# Fitting a nanobody to a phage tail assembly protein

A tyrosine on a strand is the landmark of this site on the phage tail assembly protein of Candidatus Hamiltonella defensa, offering a ring to pack against and a hydroxyl for hydrogen bonding. All structures and outcomes here are computed predictions, and none has been measured.

Target sequence: MKSIALSKPIKVHNETISVLDIQEPTFDQVEKFGIPFSYSERGDMRLDTRSALAYLPELAGIPRSSAQQLALHDVFVASMTLVGFF

Starting nanobody: QVQLVESGGRLVQTGGSLRLSCAASGDISSILSMGWFRQAPGKEREFVAAILWRIGIRYYADSVAGRFTISRDNAKNTVALQMNSLKPEDTAIYYCAAIDRNSYFGTWAYWGQGTQVTVSS

Predicted structure:
């Protein structure tokens, strides 16, 4: 698990949170969503944004509607945190 | 920090095979990926292959796909590059490199000193 301080708070049910706790992916989640990054022909890491965004609600334990409130900066930080689990 | 040491580079004939090895030491738990790059005289360094350290998924540049195989030996903290069907165009200094899993930019931060591979006609 890794915690991320949000640059903008989000609402989850009846609460406002400023910290997102991201759990390590399970085997079933990796099977479902795939590997959220790859390497280009030149060796540059390429984030698979669709895959990374699909992981976030489940790993953070929040509804998709709450994840949609995340600032773009916070989405990027969360996505790269997810990459670091692999 | 992670230290990388390549070995196995030598002179081989066209059509031959060669196996390079890269030993990793230090903070092994921080490695996300290991890979190989190469640089021929007068050319920019180019990507050859990469492997995800923990799960073993492999990536190859198109120029070497089907001829080269990257692999790892977790018991020895080593990564190998098996090079088959070698061509004069494969002549280069081959570098081992690694990405730290804690890097937000996914950059190749650790590099070995390189090992020379020369493919003769």
């Amino acid at each position: 698990m890794k915690s991320i301080a949000l640059s903008k708070p989000i609402k989850v049910h009846n609460e406002t949170i400023s910290v997102l706790d991201i759990q390590e992916p399970t085997f079933d989640q990796v099977e479902k969503f795939g590997i959220p990054f790859s390497y280009s022909e030149r060796g540059d890491m390429r984030l698979d944004t669709r895959s990374a965004l699909a992981y976030l609600p489940e790993l953070a334990g929040i509804p998709r509607s709450s994840a949609q409130q995340l600032a773009l900066h916070d989405v990027f930080v969360a996505s790269m945190t997810l990459v670091g689990f692999f | 920090q992670v230290q990388l040491v390549e070995s196995g580079g030598r002179l081989v004939q066209t059509g031959g095979s060669l196996r390079l090895s890269c030993a990793a030491s230090g903070d092994i738990s921080s490695i996300l990926s290991m890979g190989w790059f190469r640089q021929a005289p007068g050319k920019e360094r180019e990507f050859v292959a990469a492997i995800l350290w923990r799960i073993g998924i492999r990536y190859y540049a198109d120029s070497v796909a089907g001829r080269f195989t990257i692999s790892r030996d977790n018991a020895k903290n080593t990564v190998a590059l098996q090079m088959n069907s070698l061509k004069p165009e494969d002549t280069a200094i081959y570098y081992c490199a690694a990405i730290d899993r804690n890097s937000y930019f996914g950059t190749w931060a650790y590099w070995g000193q390189g090992t020379q591979v020369t493919v003769s006609s």

Numbering is sequential along each chain and follows no antibody scheme. The tyrosine is target Y39, initially surrounded by binder S33, L52, Y59, I99 and W108 from the binding loops CDR1, CDR2 and CDR3. Every swap is made in the binder, and each round is compared with the working design, the best so far.

## Round 1

Problem: What do S33L in CDR1, R54N in CDR2 and R101H in CDR3 do together?

Solution: Computed binding goes down sharply, and the variant cannot be placed reliably. Originally, S33 hydrogen-bonds to target Y39, R54 pairs with target E24 and bonds to the F85 backbone, and R101 bonds to the target's G84 backbone. Losing any of these could contribute.

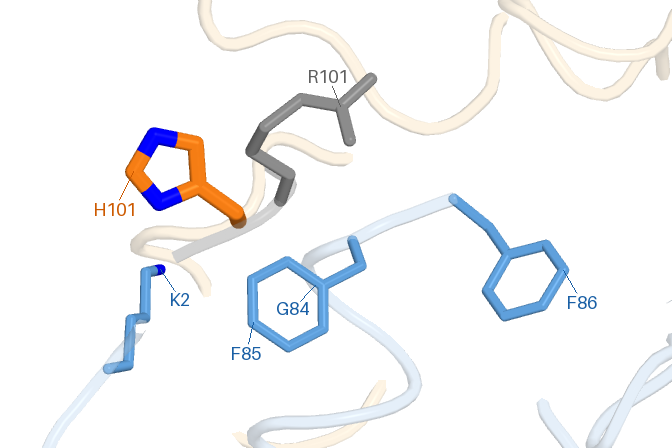
R101H, overlaid on the earlier pose, with the old side chain gray, the new one orange and target K2, G84, F85 and F86 blue. Throughout, dashed lines are the polar contacts of just the one model drawn; the text follows the consensus of the predictions, so the two can differ.

## Round 2

Problem: How does I99N in CDR3 fare alone?

Solution: It is predicted to be helpful and enters the working design. Isoleucine packs against target Y39 and M45, whereas asparagine only grazes them, and binder F47 gains contact with target E41. Relief of crowding is possible, though the contacts do not clearly explain the gain.

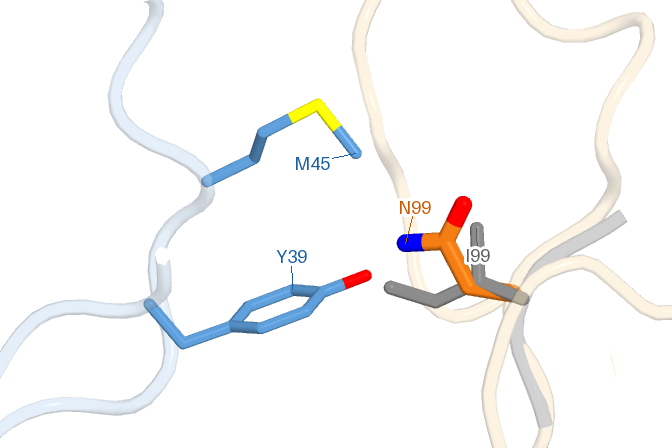
I99N beside target Y39 and M45.

## Round 3

Problem: What follows from L32F in CDR1 with L52P and Y59F in CDR2?

Solution: The set is predicted to be harmful. F32 adds target M45 and V83 to leucine's contacts, and F59 adds target F37. However, P52 loses target Y39, and binder R101 stops resting on G84. Proline may distort CDR2 enough to outweigh the added packing.

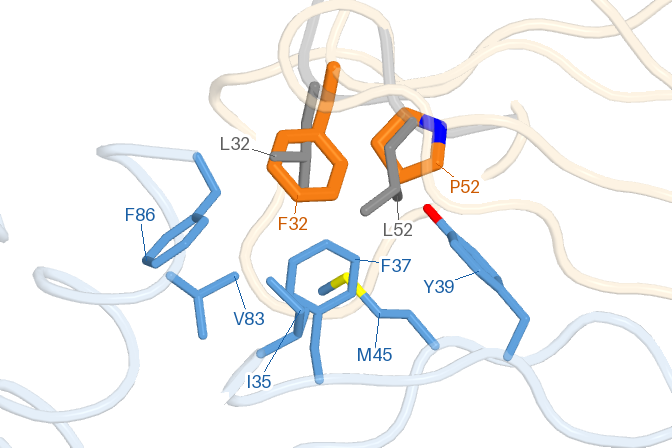
L32F and L52P among target I35, F37, Y39, M45, V83 and F86.

## Round 4

Problem: What is the effect of Y59E in CDR2?

Solution: Computed binding falls steeply, leaving no dependable model of the complex. The binder's tyrosine lies against target S38 and Y39. Glutamate probably covers this strand poorly, since it lacks a flat face and its charge is costly to bury.

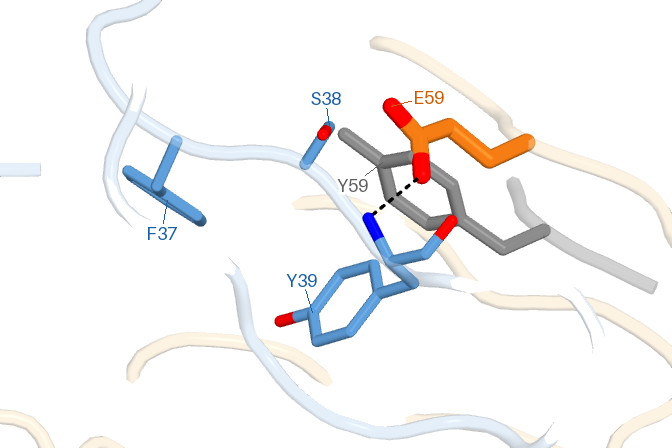
Y59E near target F37, S38 and Y39.

## Round 5

Problem: How does the design respond to L32V in CDR1 plus A50N and L52G in CDR2?

Solution: These swaps are predicted to be very harmful, and no clear binding arrangement emerges. Both leucines ordinarily touch target F37, while A50 sits at the edge of target Y39. Shortening the leucines plausibly strips away nonpolar cover, although the asparagine may share the blame.

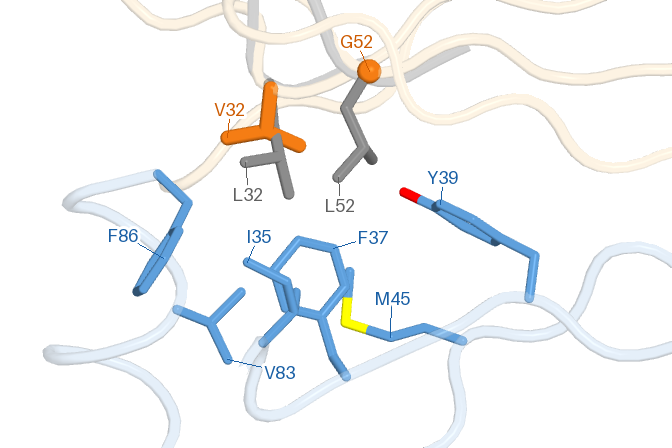
L32V and L52G, overlaid on the earlier pose, near target I35, F37, Y39 and F86.

## Round 6

Problem: What happens with R54N and I55R in CDR2 and Y104E in CDR3?

Solution: Computed binding drops a long way, with no trustworthy placement. In the working design, R54 bonds to the target's F85 backbone, I55 meets target I35, and Y104 meets target M80. Asparagine may be too short for that bond, and the new charges may suit their nonpolar neighbours poorly.

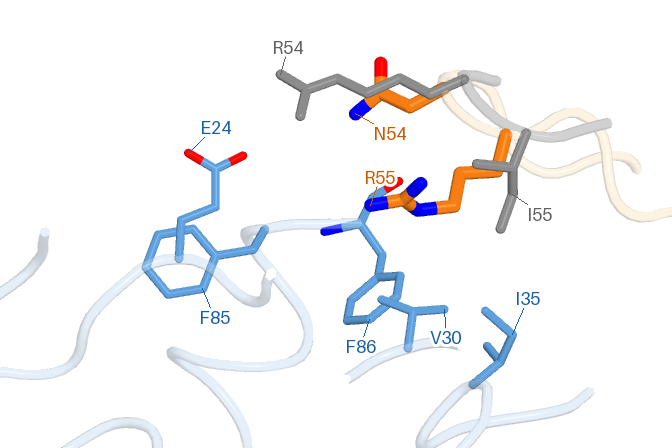
I55R and R54N with target E24, V30, I35, F85 and F86.

## Round 7

Problem: Where do I57R and Y59Q in CDR2, with G106L in CDR3, take the design?

Solution: Computed binding goes down. R57 still touches target I35, and L106 packs against target M45, which glycine hardly reaches. Q59 bonds to the target's Y39 backbone but gives up S38. Losing the ring may cost more than that bond returns, though no swap is isolated.

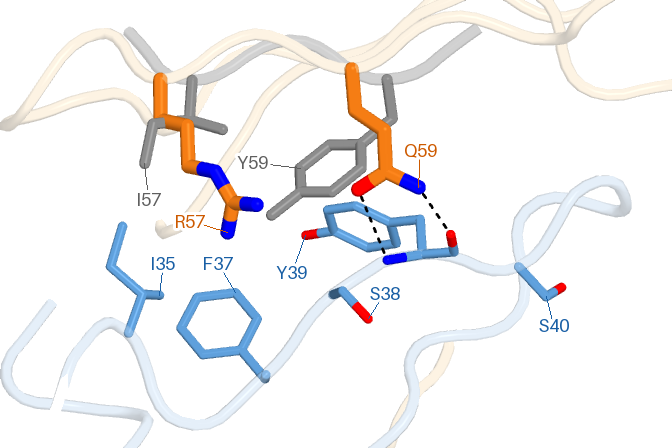
Y59Q and I57R along target I35, F37, S38, Y39 and S40.

## Round 8

Problem: What comes of S33T, Y59W and N99T, one in each loop?

Solution: Computed binding goes up, and all three swaps are carried forward. T33 preserves serine's hydrogen bond and packing with target Y39, W59 covers target S38 and Y39 as tyrosine does, and T99 remains a light touch. Binder I55 also gains target F86. The interface keeps its chemistry, and no single swap can take the credit.

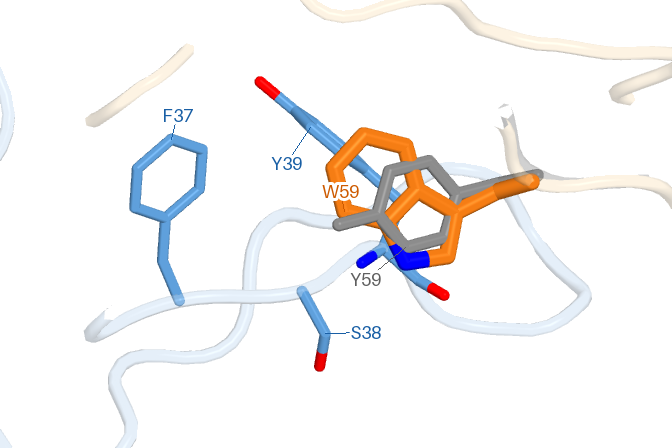
Y59W beside target F37, S38 and Y39.

## Round 9

Problem: How do L32S in CDR1 and R54K and I57Y in CDR2 perform?

Solution: They are predicted to be strongly harmful. K54 retains arginine's links to target E24 and F85, and Y57 stays on target I35. S32, however, trades packing on target F37 and F86 for a bond to the F86 backbone, while CDR3 loses contacts with target K2, V77 and G84. The missing leucine is a reasonable suspect.

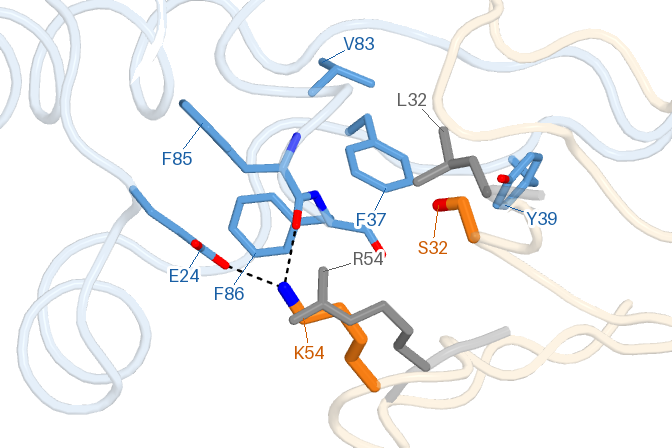
R54K and L32S with target E24, F37, Y39, V83, F85 and F86.

## Round 10

Problem: What results from T33S in CDR1, W59D in CDR2 and F105L in CDR3?

Solution: Computed binding plunges, and the complex has no reliable shape. Serine already bonds to target Y39 in earlier designs, and F105 only brushes target M80. Suspicion therefore falls mostly on D59, a small acid replacing the ring over target S38 and Y39.

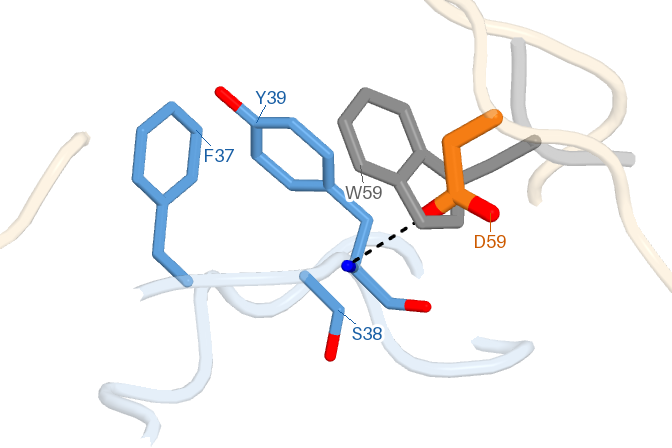
W59D near target F37, S38 and Y39.

## Round 11

Problem: What does W59Y in CDR2 do alongside T99V and Y104R in CDR3?

Solution: The combination is predicted to be helpful and becomes the working design. Y59 keeps the contacts with target S38 and Y39. Valine replaces threonine's hydroxyl with a methyl and packs against target Y39, as binder L52 now does again. R104 gives up packing on target V77 and M80, and binder I55 leaves F86. A snugger fit around Y39 may outweigh those losses.

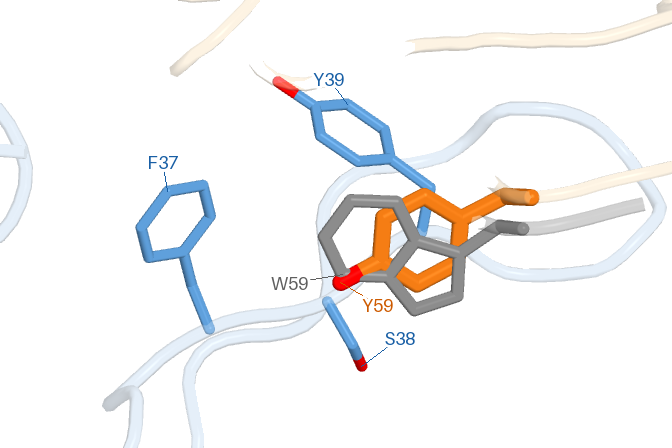
W59Y beside target F37, S38 and Y39.

## Round 12

Problem: How does L52V in CDR2 compare?

Solution: It is predicted to be harmless but brings no gain, so L52 stays. Valine holds target F37 while losing Y39, and binder D62 loses its backbone hydrogen bond to target E41. Nonpolar contact with F37 may be this position's main contribution.

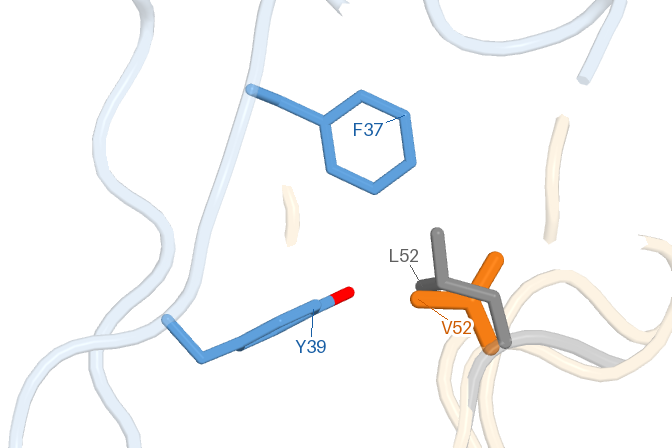
L52V next to target F37 and Y39.

## Round 13

Problem: What is the outcome of T33D in CDR1, R54Y in CDR2 and F105W in CDR3?

Solution: Computed binding goes far down, with no credible docking. The swaps affect T33's bond to target Y39, R54's bond to the target's F85 backbone, and F105's packing on target F76. An acid beside Y39 or the loss of arginine's reach could be responsible.

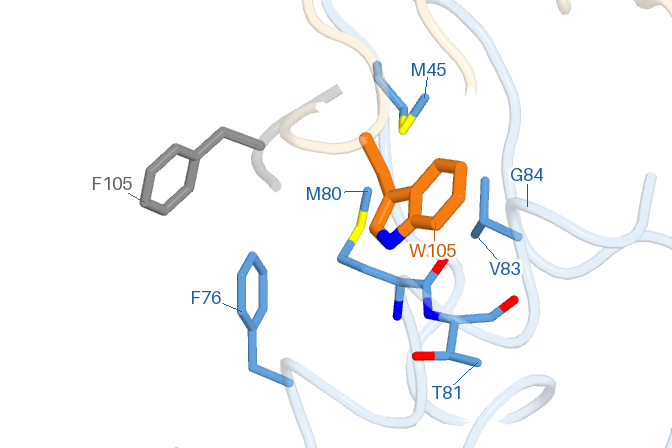
F105W, overlaid on the earlier pose, near target M45, F76, M80 and V83.

## Round 14

Problem: What if F105W in CDR3 comes with L32N in CDR1 and L52M in CDR2?

Solution: This trio is predicted to be harmful. W105 stays on target F76, and M52 adds target I35 to leucine's contacts. N32 merely skims target F37, where leucine packs, and binder D62 loses its bond to target E41. As in round 9, a polar residue at 32 seems ill suited to this aromatic patch.

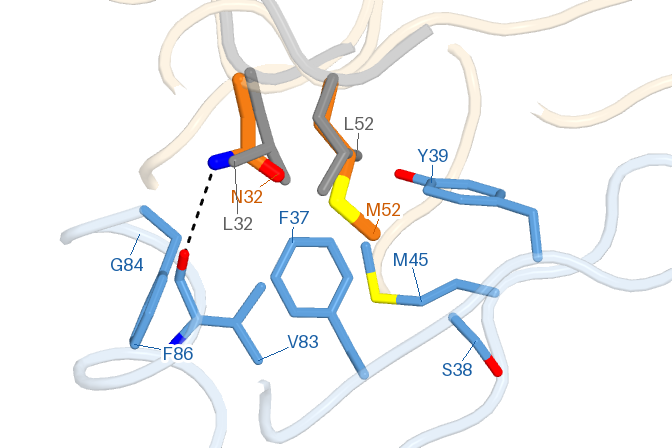
L32N and L52M among target F37, Y39, M45, V83 and F86.

## Round 15

Problem: How do Y59D in CDR2 and R104S and F105W in CDR3 turn out?

Solution: Computed binding declines. S104, like arginine, hardly meets the target, and W105 keeps target F76. D59 touches target Y39 and bonds to its backbone but loses S38, while binder A50 moves against Y39. An acid at 59 can thus be accommodated, yet it appears a poor substitute for a ring.

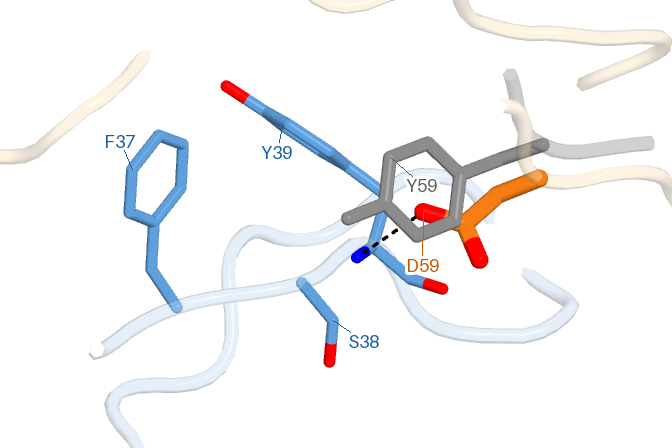
Y59D with target F37, S38 and Y39.

## Round 16

Problem: What do T33P in CDR1, L52F in CDR2 and W108A in CDR3 bring?

Solution: They are predicted to be severely harmful, and the binder's position becomes uncertain. All three replaced residues touch target Y39. Proline lacks threonine's hydroxyl, phenylalanine adds bulk and alanine removes a large ring, so the pocket around Y39 probably comes apart.

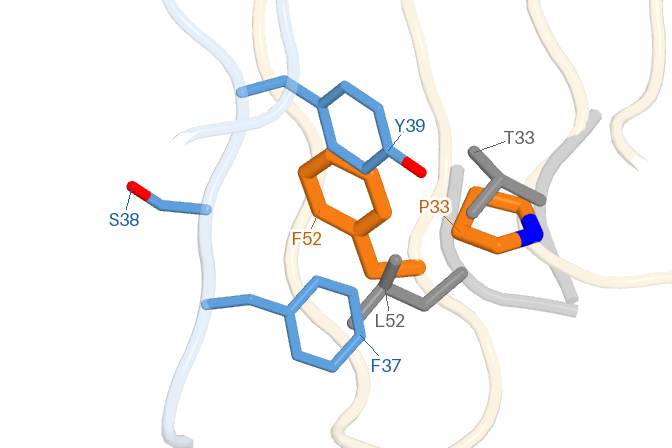
L52F and T33P, overlaid on the earlier pose, beside target F37, S38 and Y39.

## Round 17

Problem: How does the design take T33W in CDR1, Y59L in CDR2 and S103H in CDR3?

Solution: Computed binding goes down heavily, without a convincing complex. Tryptophan may be too large for threonine's place against target Y39, and leucine lacks the ring that covers target S38 and Y39. S103 scarcely reaches target M80, so its part is unclear.

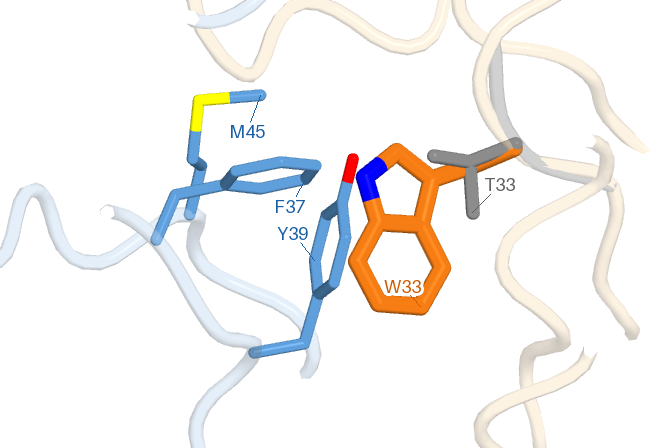
T33W, overlaid on the earlier pose, with target F37, Y39 and M45.

## Round 18

Problem: What happens when CDR3 receives R101K, F105M and G106R?

Solution: The predicted effect is very harmful. R106 gains packing on target M45 and M80 and a bond to the M80 backbone. But K101 loses arginine's bond to the target's G84 backbone, M105 slips from target F76, and binder N102 releases target K2. Positive charge alone apparently cannot replace arginine at 101, though the other swaps may contribute.

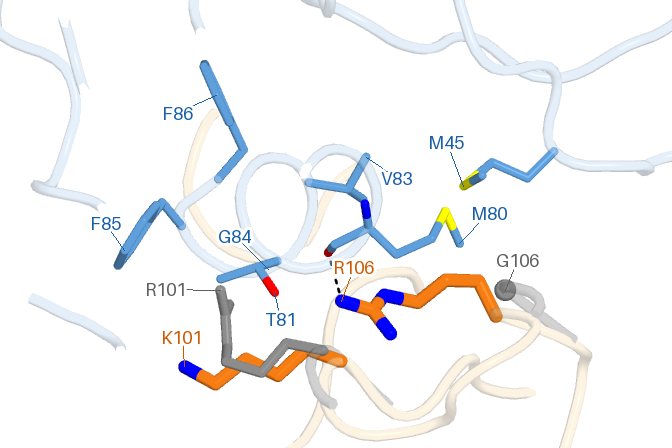
G106R and R101K near target M45, M80, V83, G84 and F85.

## Round 19

Problem: What does W108Y in CDR3 do by itself?

Solution: Computed binding goes down greatly, and no reliable placement remains. W108 packs against target Y39 and hydrogen-bonds to the target's G43 backbone. Tyrosine is also aromatic and can donate a hydrogen bond, but its geometry probably cannot serve both contacts at once.

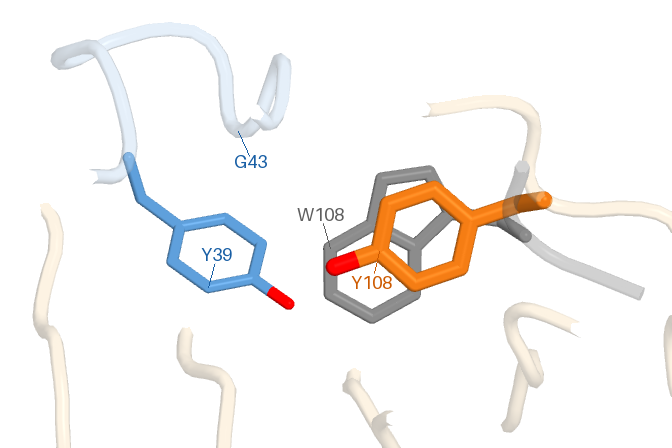
W108Y beside target Y39 and G43.

## What this target wants

The best design overall comes from round 11. It differs from the start by S33T, I99V and Y104R, with much better predicted binding and a confidently modelled interface.

Final nanobody: QVQLVESGGRLVQTGGSLRLSCAASGDISSILTMGWFRQAPGKEREFVAAILWRIGIRYYADSVAGRFTISRDNAKNTVALQMNSLKPEDTAIYYCAAVDRNSRFGTWAYWGQGTQVTVSS

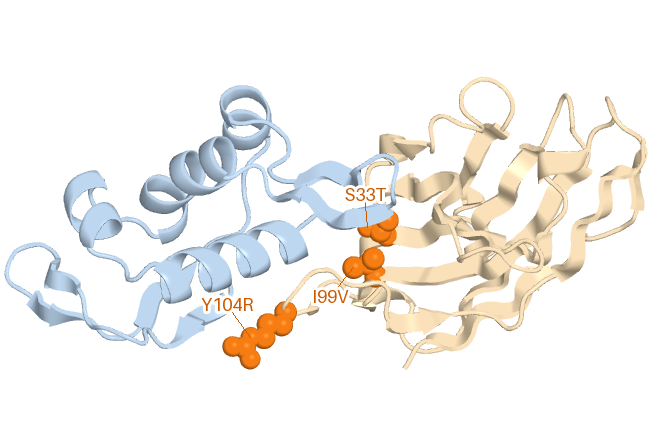
The final complex, with the target pale blue, the binder pale orange and side chains that differ from the start as orange spheres.

The predictions favor a binder that encloses target Y39. The clearest evidence supports tryptophan at 108 and a ring at 59, where tyrosine and tryptophan both serve. Serine or threonine suits 33, and position 99 seems to prefer something smaller than isoleucine.

Around that core, the favored designs cover target F37 with leucine at 32 and leucine or valine at 52. They also keep arginines at 54 and 101, reaching the target backbone at F85 and G84, although support for these and for 32 and 33 comes only from combined swaps. Close packing at 104 appears dispensable.

The predictions argue against acids at 59, polar residues at 32, bulk or charge at 33, glycine or proline at 52, and even a tyrosine in place of W108.